Student: Which surface of the target does this antibody Fv cover? The target is threonine dehydratase from Bacillaceae, possibly just one domain of it.

Target sequence: MYEFELHSVHSTIPCYVINDNESNRYAIRTFDTSGAVFDSTHALLQWVKQEWKAEDFIDKQAFQTMLSELTSSLTESNTNHLL

Starting antibody: VH: EVQLVESGGGLVQPGGSLRLSCAASGFLVMFDDMNWVRQAPGKGLEWVGEILPRHDDGTTHYAESVKGRFTISRDDSKNSLYLQMNSLKTEDTAVYYCARWVNGSPIRSLEGANRSPWGQGTTVTVSS VL: DIVMTQTPLSLSVTPGQPASISCKSSQSLVDSDGKTRLNWVLQKPGQSPQRLIYEASNRDSGVPDRFSGSGSGTDFTLKISRVEAEDVGVYYCMQSLELYTFGQGTKLEIK

Computed backbone of the complex, before any changes:
């Protein structure tokens, strides 16, 4: 899934995450309705880990699922560290 | 800071065309309801049309007075909104604003003044 | 089409006194989710419009608490408990139930 909608405990307005490697689109909308654009899944994932916590969201499992899918997307695009 | 800046206004003859632009900063237009509103000289505000967020398929709606003549579009890579105006009439003479409409508010108090801003407007004059 | 009617169209108020602006819609503005799709917008002289109130009674962030919206169904009121010089401008109600429609505007001036 390349797009995620998450409902936070901080706002009646949903958060959104876009992670689309095919169109090179990496973007979010956070709790205060501001947004950010990133160059990569890695940059997006690092921002999310830094700025969001599971307890920020009504559905904690949806947040964990999003983190899993972002991590999997990153692994598919990374250079293998077995070298 | 959240900001909208319109451009592209000018003088045009009836039957002509004009394209307005709206550049946004401090938020991403792809996630929000974006609107065009106009104000004829000495008159009140008139809604022109909207484009819905990407997660609502970017659907557009228009006032009856402009339907079939005006087209709203969005360029997410430039964080910009556009109004294409065709078959212009003298009654289309107005200041045109773009506006962000946020439905709801944060449950917690967050720093930030106007989360639903309007731009400063761009003037369109349709005259022979 | 929903018609929005404001009264009065013009007000002149002494600073520190209250002001009240009425807005009536031609049909109910209550949406299927129970929320009332009525907004108040202010345009100060020489400025772009700004939203003050959404869902009939919710103040936008940064709007002073001397502004209050009330009403439901078809009859709505914007009140300013103590008018200040910075409150001058044109006040519009706007329905957002079926697309969007503005009222005619109410010009507020200070004596």

Tutor: It covers a patch of strands, including target Y16, I18, A27 to R29 and T33 to V37, plus the loops around target H10 and D32. The heavy chain makes the contacts, and numbering runs sequentially along each chain. All structures and binding effects here are computed, not measured.

Student: Heavy L28, in CDR-H1, rests against target G35, A36 and V37. Can the L28->Y candidate out-bind the starting baseline?

Tutor: No, it is predicted to fall far short. It has no reliable pose, so I can only infer that tyrosine's ring suits this spot less well than compact leucine.

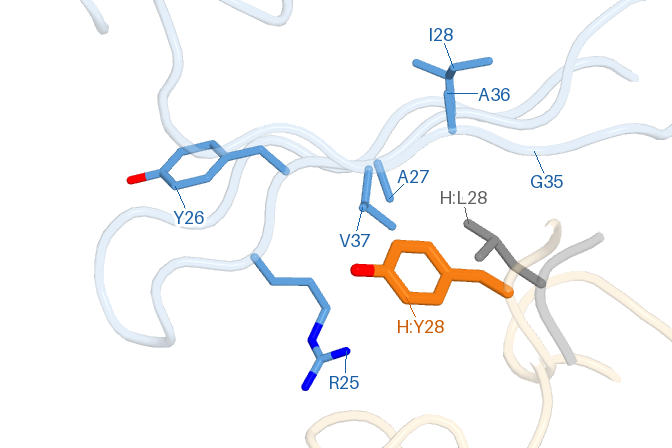
Heavy L28->Y near target G35, A36 and V37, with the old side chain gray, the new one orange and target residues blue. Dashes in these pictures mark polar contacts in a single prediction; some don't hold up in repeat predictions, and the text doesn't count them.

Student: Heavy I107, in CDR-H3, lies along target H10, S11 and T12, pairing backbones with H10. Would I107->K bind any differently?

Tutor: No, essentially no differently in the prediction, so the baseline stays. Lysine keeps the target H10 contacts and trades the other packing for a hydrogen bond to target V9's backbone. Backbone pairing may explain the tolerance.

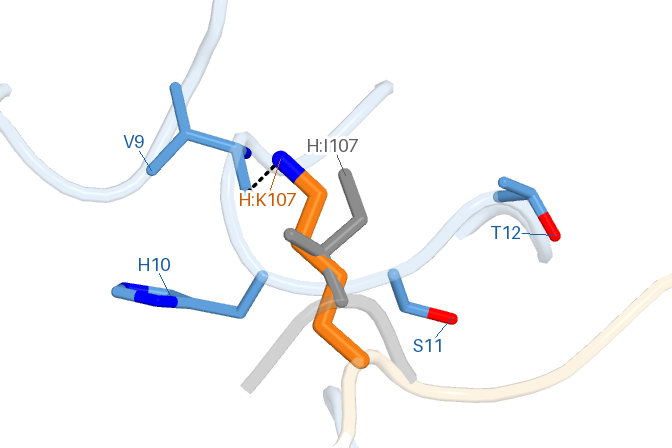
Heavy I107->K beside target V9 to T12.

Student: Heavy R100 hydrogen-bonds to target T33's side chain and backbone, but sits near the positive target R29. Give me a call on R100->L: keep, cut or indifferent?

Tutor: Cut; predicted binding worsens greatly, and the pose is uncertain. Leucine's side chain cannot hydrogen-bond, which probably costs more than relieving the charge repulsion gains.

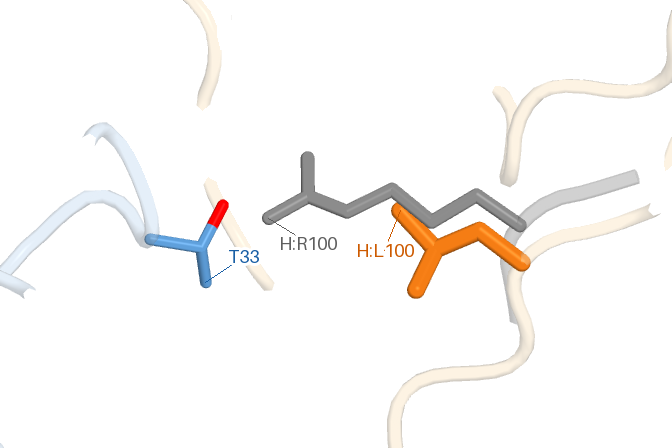
Heavy R100->L beside target T33.

Student: How does heavy L28->M, replacing the leucine on target G35 to V37, stack up against the baseline?

Tutor: Far behind it in predicted binding, with no dependable placement. Methionine is hydrophobic too, so leucine's shorter, branched shape seems to matter.

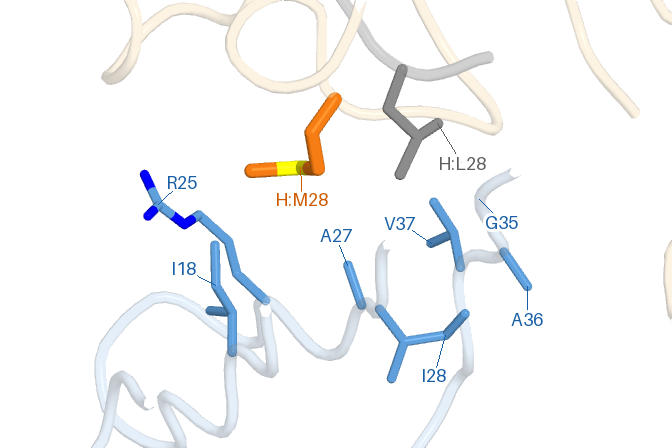
Heavy L28->M near target A27, I28 and G35 to V37.

Student: Heavy F31 nestles among target Y16, I18, A27, I28 and R29, its backbone bonding to R29, while heavy V102 touches target I13. I'm worried F31->Y/V102->Q might wreck binding. Should I be?

Tutor: Yes, to a degree: binding is predicted to worsen. Tyrosine hydrogen-bonds to target E3 but loses target A27, I28 and the backbone bond. Glutamine exchanges target I13 for a hydrogen bond to target T33. Neighbors shift too, with heavy L28 leaving target V37 for A27 and I28. The polar gains may not repay the disturbed packing, though neither mutation can be blamed alone.

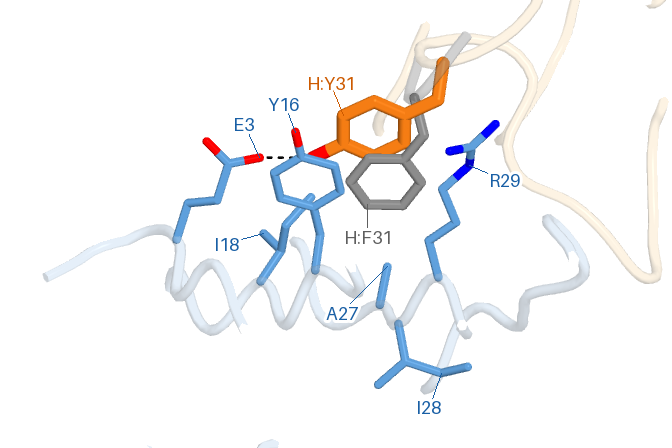
Heavy F31->Y among target E3, Y16, I18 and A27 to R29.

Student: Heavy H55 packs against and hydrogen-bonds to target Y16, and heavy G104 grazes target T12 and I13. What happens to binding with H55->Y/G104->R?

Tutor: It is predicted to drop sharply. Both residues grow, so crowding is possible, but no trustworthy pose shows which matters.

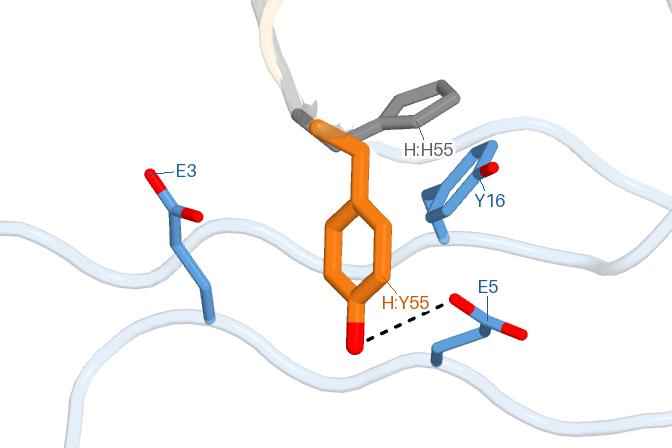
Heavy H55->Y near target E3, E5 and Y16.

Student: Heavy R54, in CDR-H2, forms a salt bridge with target E3 and leans on target I18. Can R54->S out-bind the baseline?

Tutor: No, it ties in the prediction, and arginine stays. Serine only brushes target E3 and R25. Perhaps the bridge barely repays the cost of drawing its charges out of water.

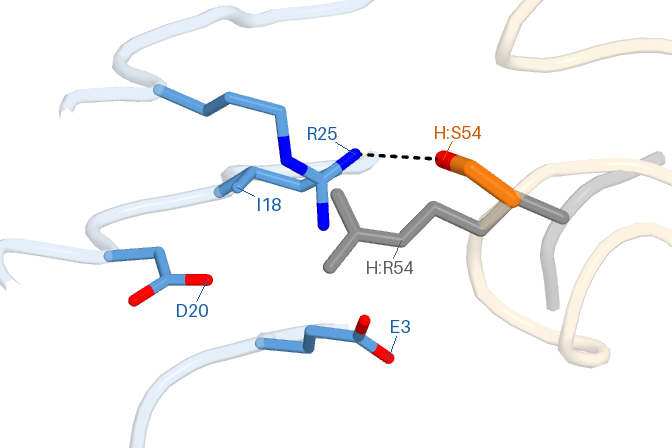
Heavy R54->S near target E3, I18, D20 and R25.

Student: Would heavy L28->W, at the contact with target G35 to V37, leave the antibody binding any differently?

Tutor: Yes, it is expected to bind much more weakly. Its contacts are unresolved, but the broad indole is probably a poor substitute for leucine's shape.

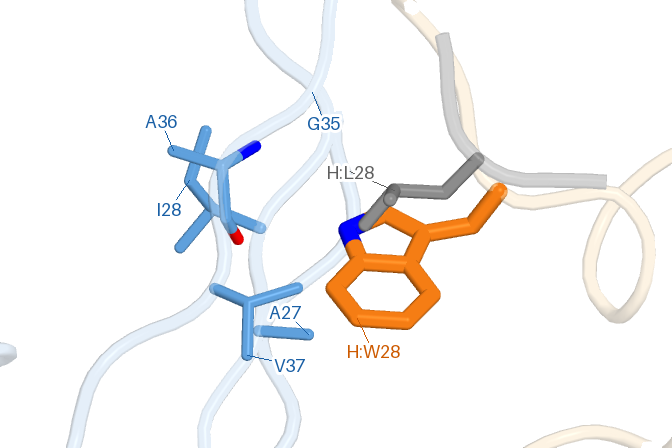
Heavy L28->W, laid onto the baseline's pose, beside target G35 to V37.

Student: Heavy G26 skims target S34 and G35, and heavy F27 skims target T33 and G35. Keep, cut or indifferent on G26->A/F27->L?

Tutor: Cut; computed binding worsens. Alanine gains a backbone hydrogen bond with target G35 and leucine stays marginal, so the contacts don't explain the loss.

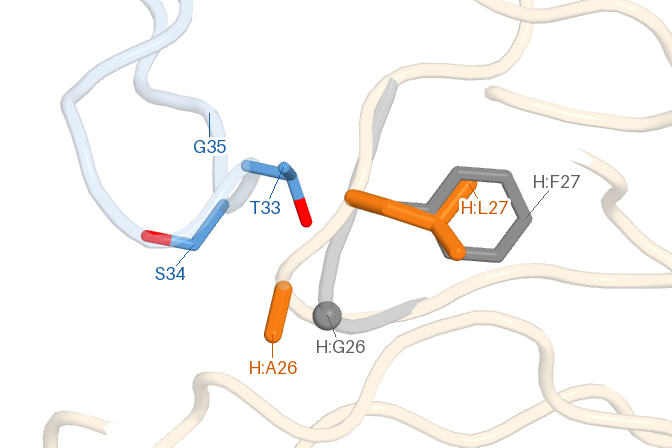
Heavy G26->A/F27->L beside target T33, S34 and G35.

Student: How does heavy L28->N, swapping the leucine against target G35 to V37 for an amide, compare with the baseline?

Tutor: Behind it in predicted binding, and without a settled pose. Asparagine is branched and near leucine's size, which may soften the loss, but its polarity probably suits this nonpolar patch poorly.

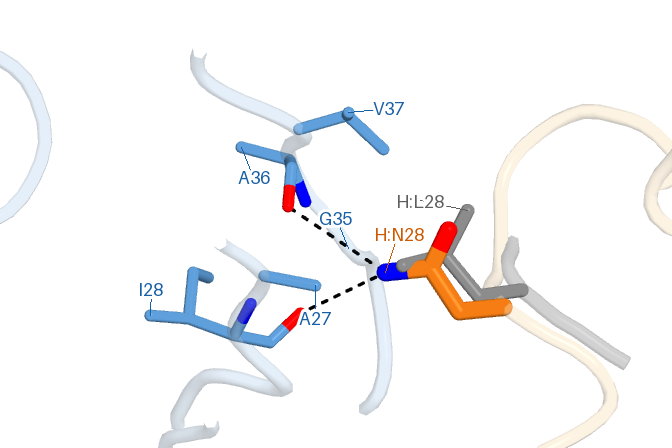
Heavy L28->N near target A27, I28 and G35 to V37.

Student: Heavy P106, in CDR-H3, hardly reaches target H10, S11 and F31. Should I worry that P106->H might wreck binding?

Tutor: No, it is predicted to enhance it, and this candidate becomes the baseline. Histidine packs against target D32. The heavy S105 backbone also gains a hydrogen bond to target S11, and heavy D76, in the framework, forms a salt bridge with target R25. Histidine's reach, or release from proline's rigidity, may let the loop settle closer.

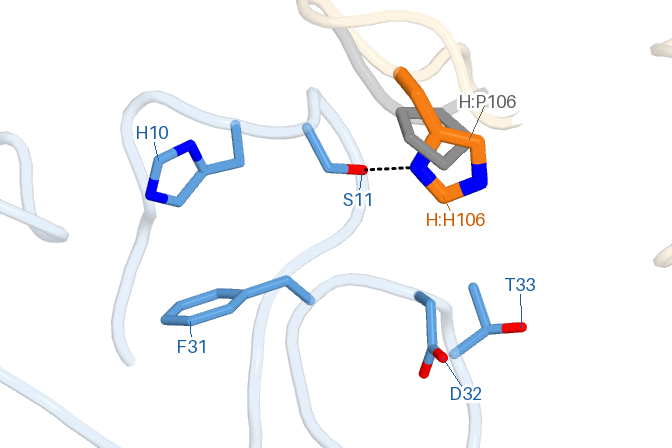
Heavy P106->H near target H10, S11 and F31 to T33.

Student: On this baseline, heavy L28 still meets target G35 to V37. What happens to binding with L28->Y now?

Tutor: Predicted binding again goes down steeply, with no clear pose. The CDR-H3 mutation apparently does nothing to accommodate a ring here.

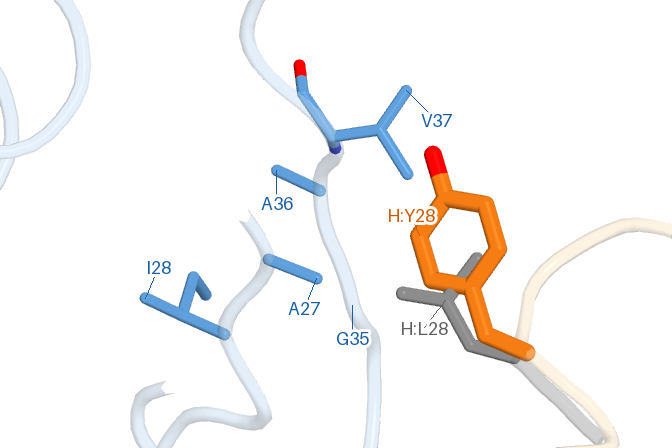
Heavy L28->Y, laid onto the baseline's pose, beside target G35 to V37.

Student: Heavy L28 covers target G35 to V37, and heavy F31 covers target Y16, I18 and A27 to R29. Can L28->K/F31->Y out-bind the baseline?

Tutor: No, it falls far short in the prediction and cannot be placed reliably. Adding a charge and a hydroxyl to largely nonpolar contacts could be costly, but their shares are unknown.

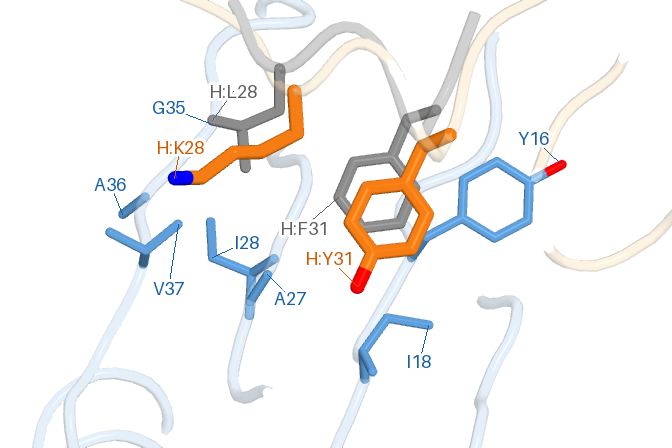
Heavy L28->K/F31->Y, laid onto the baseline's pose, near target Y16, I18, A27, I28 and G35 to V37.

Student: Would heavy L28->F bind any differently, with phenylalanine replacing the leucine on target G35 to V37?

Tutor: Yes, far more weakly, as modelled, and its pose is doubtful. This suggests that tyrosine's trouble goes beyond its hydroxyl to the ring's size or shape.

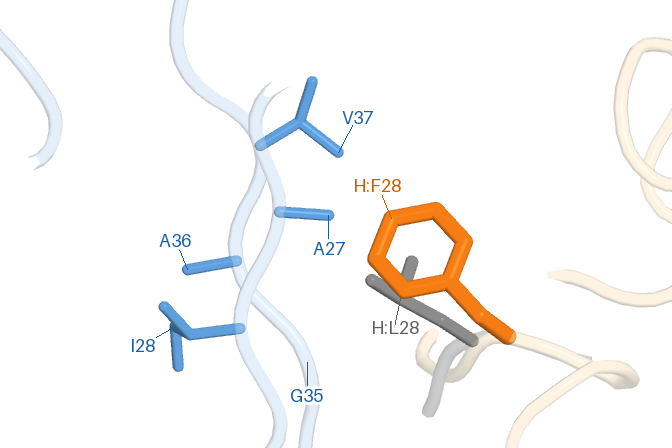
Heavy L28->F near target A27, I28 and G35 to V37.

Student: Heavy G104 has only glancing contact with target T12 and I13. What's your call on G104->F?

Tutor: Keep; predicted binding improves, and it joins heavy H106 in the baseline. The ring lies against target S11, I13, D32 and T33, probably filling space that glycine leaves empty. That seems to outweigh losing the heavy S105 bond to target S11 and the heavy H106 contact with target D32.

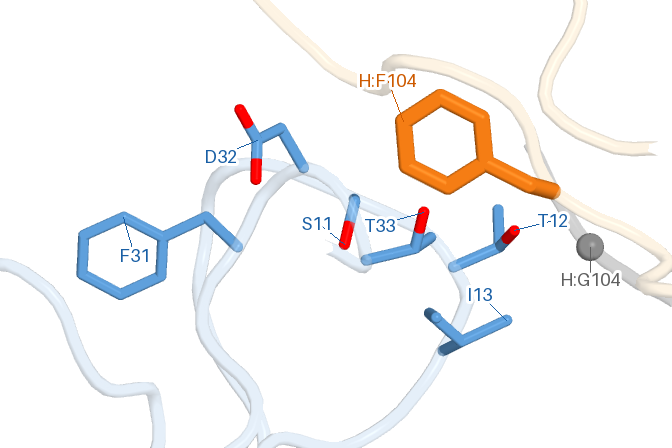
Heavy G104->F among target S11 to I13 and F31 to T33.

Student: Heavy R115 now hydrogen-bonds to the backbone of target D32. How does R115->N stack up?

Tutor: Behind the baseline in computed binding. Asparagine makes no lasting contact with the target, presumably because it is too short.

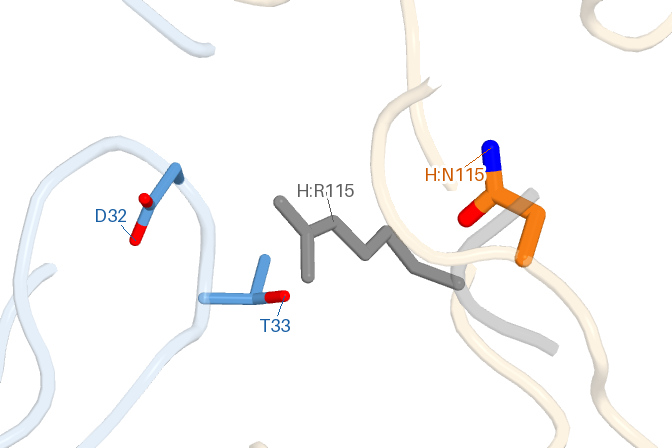
Heavy R115->N near target D32 and T33.

Student: Heavy R100 bonds to target T33, and heavy F104 touches target S11, I13, D32 and T33. I'm worried R100->Y/F104->Y might wreck binding. Should I be?

Tutor: Yes, binding is predicted to worsen greatly. Heavy Y100 finds no stable target partner, heavy Y104 keeps only target I13 and T33, and heavy I107 stops packing against target H10. Losing the T33 hydrogen bonds is a plausible cause, consistent with heavy R100->L, but either mutation could contribute.

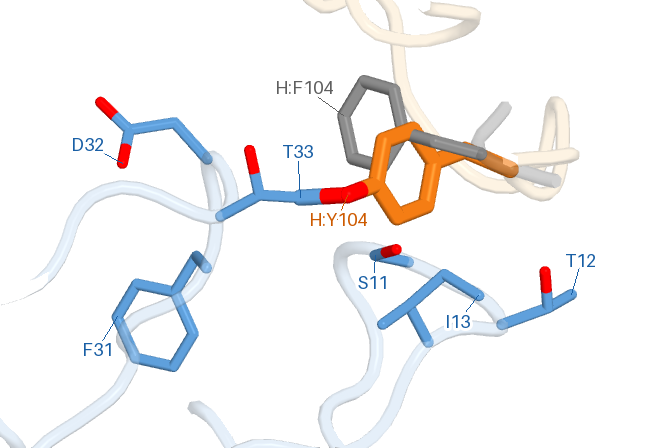
Heavy F104->Y among target S11 to I13 and F31 to T33.

Student: Heavy F104 still sits on target S11, I13, D32 and T33, and heavy L110 rests on target H10. What happens to binding with F104->D/L110->K?

Tutor: It is predicted to go up, so both mutations enter the baseline. Aspartate hydrogen-bonds to target S11 and T12, including T12's backbone, while packing against target S11 and I13. Lysine has no persistent target contact. Heavy H106 gains packing on target S11, although heavy I107 lets go of target H10 and heavy S105 loses its backbone pairing with target T12. A carboxylate plausibly suits this hydroxyl-bearing loop, but the credit belongs to the pair.

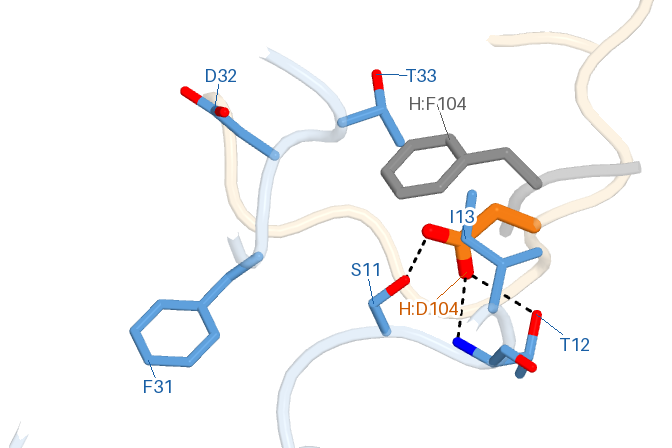
Heavy F104->D among target S11 to I13 and F31 to T33.

Student: Which candidate ranks best overall?

Tutor: That one, which differs from the start by heavy G104->D/P106->H/L110->K. It is predicted to bind far better than the start, with a confidently modelled interface.

Its sequence: VH: EVQLVESGGGLVQPGGSLRLSCAASGFLVMFDDMNWVRQAPGKGLEWVGEILPRHDDGTTHYAESVKGRFTISRDDSKNSLYLQMNSLKTEDTAVYYCARWVNDSHIRSKEGANRSPWGQGTTVTVSS VL: DIVMTQTPLSLSVTPGQPASISCKSSQSLVDSDGKTRLNWVLQKPGQSPQRLIYEASNRDSGVPDRFSGSGSGTDFTLKISRVEAEDVGVYYCMQSLELYTFGQGTKLEIK

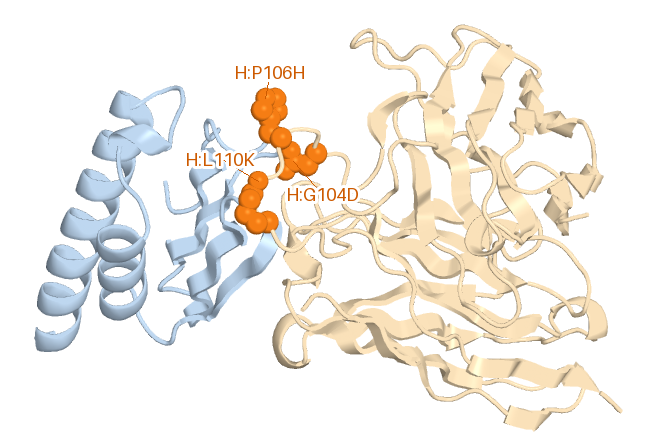
The whole final complex, with the target pale blue, the binder pale orange and side chains that differ from the start as orange spheres.

Student: So what does this target want from a binder?

Tutor: On the strands, the predictions favor closely fitted nonpolar side chains: heavy L28 on target G35 to V37, and probably heavy F31 among target Y16, I18 and A27 to R29, though it is only mutated in pairs. They also favor arginine's long reach at heavy 100, hydrogen-bonding to target T33, and at heavy 115, touching target D32. The heavy D32 salt bridge to target R29 and the heavy H55 contact with target Y16 persist, but no candidate isolates their worth.

Along the target loop from H10 to I13, they favor histidine at heavy 106 and a side chain at heavy 104 that engages the surface: phenylalanine for packing or, better, aspartate for hydrogen bonds when accompanied by heavy K110. Heavy 54 tolerates serine, and heavy 107 tolerates lysine.

They argue against aromatic, longer or polar replacements for heavy L28, and against giving up heavy R100 or R115. The heavy pairs G26->A/F27->L, F31->Y/V102->Q and H55->Y/G104->R are also disfavored, even where a new hydrogen bond appears.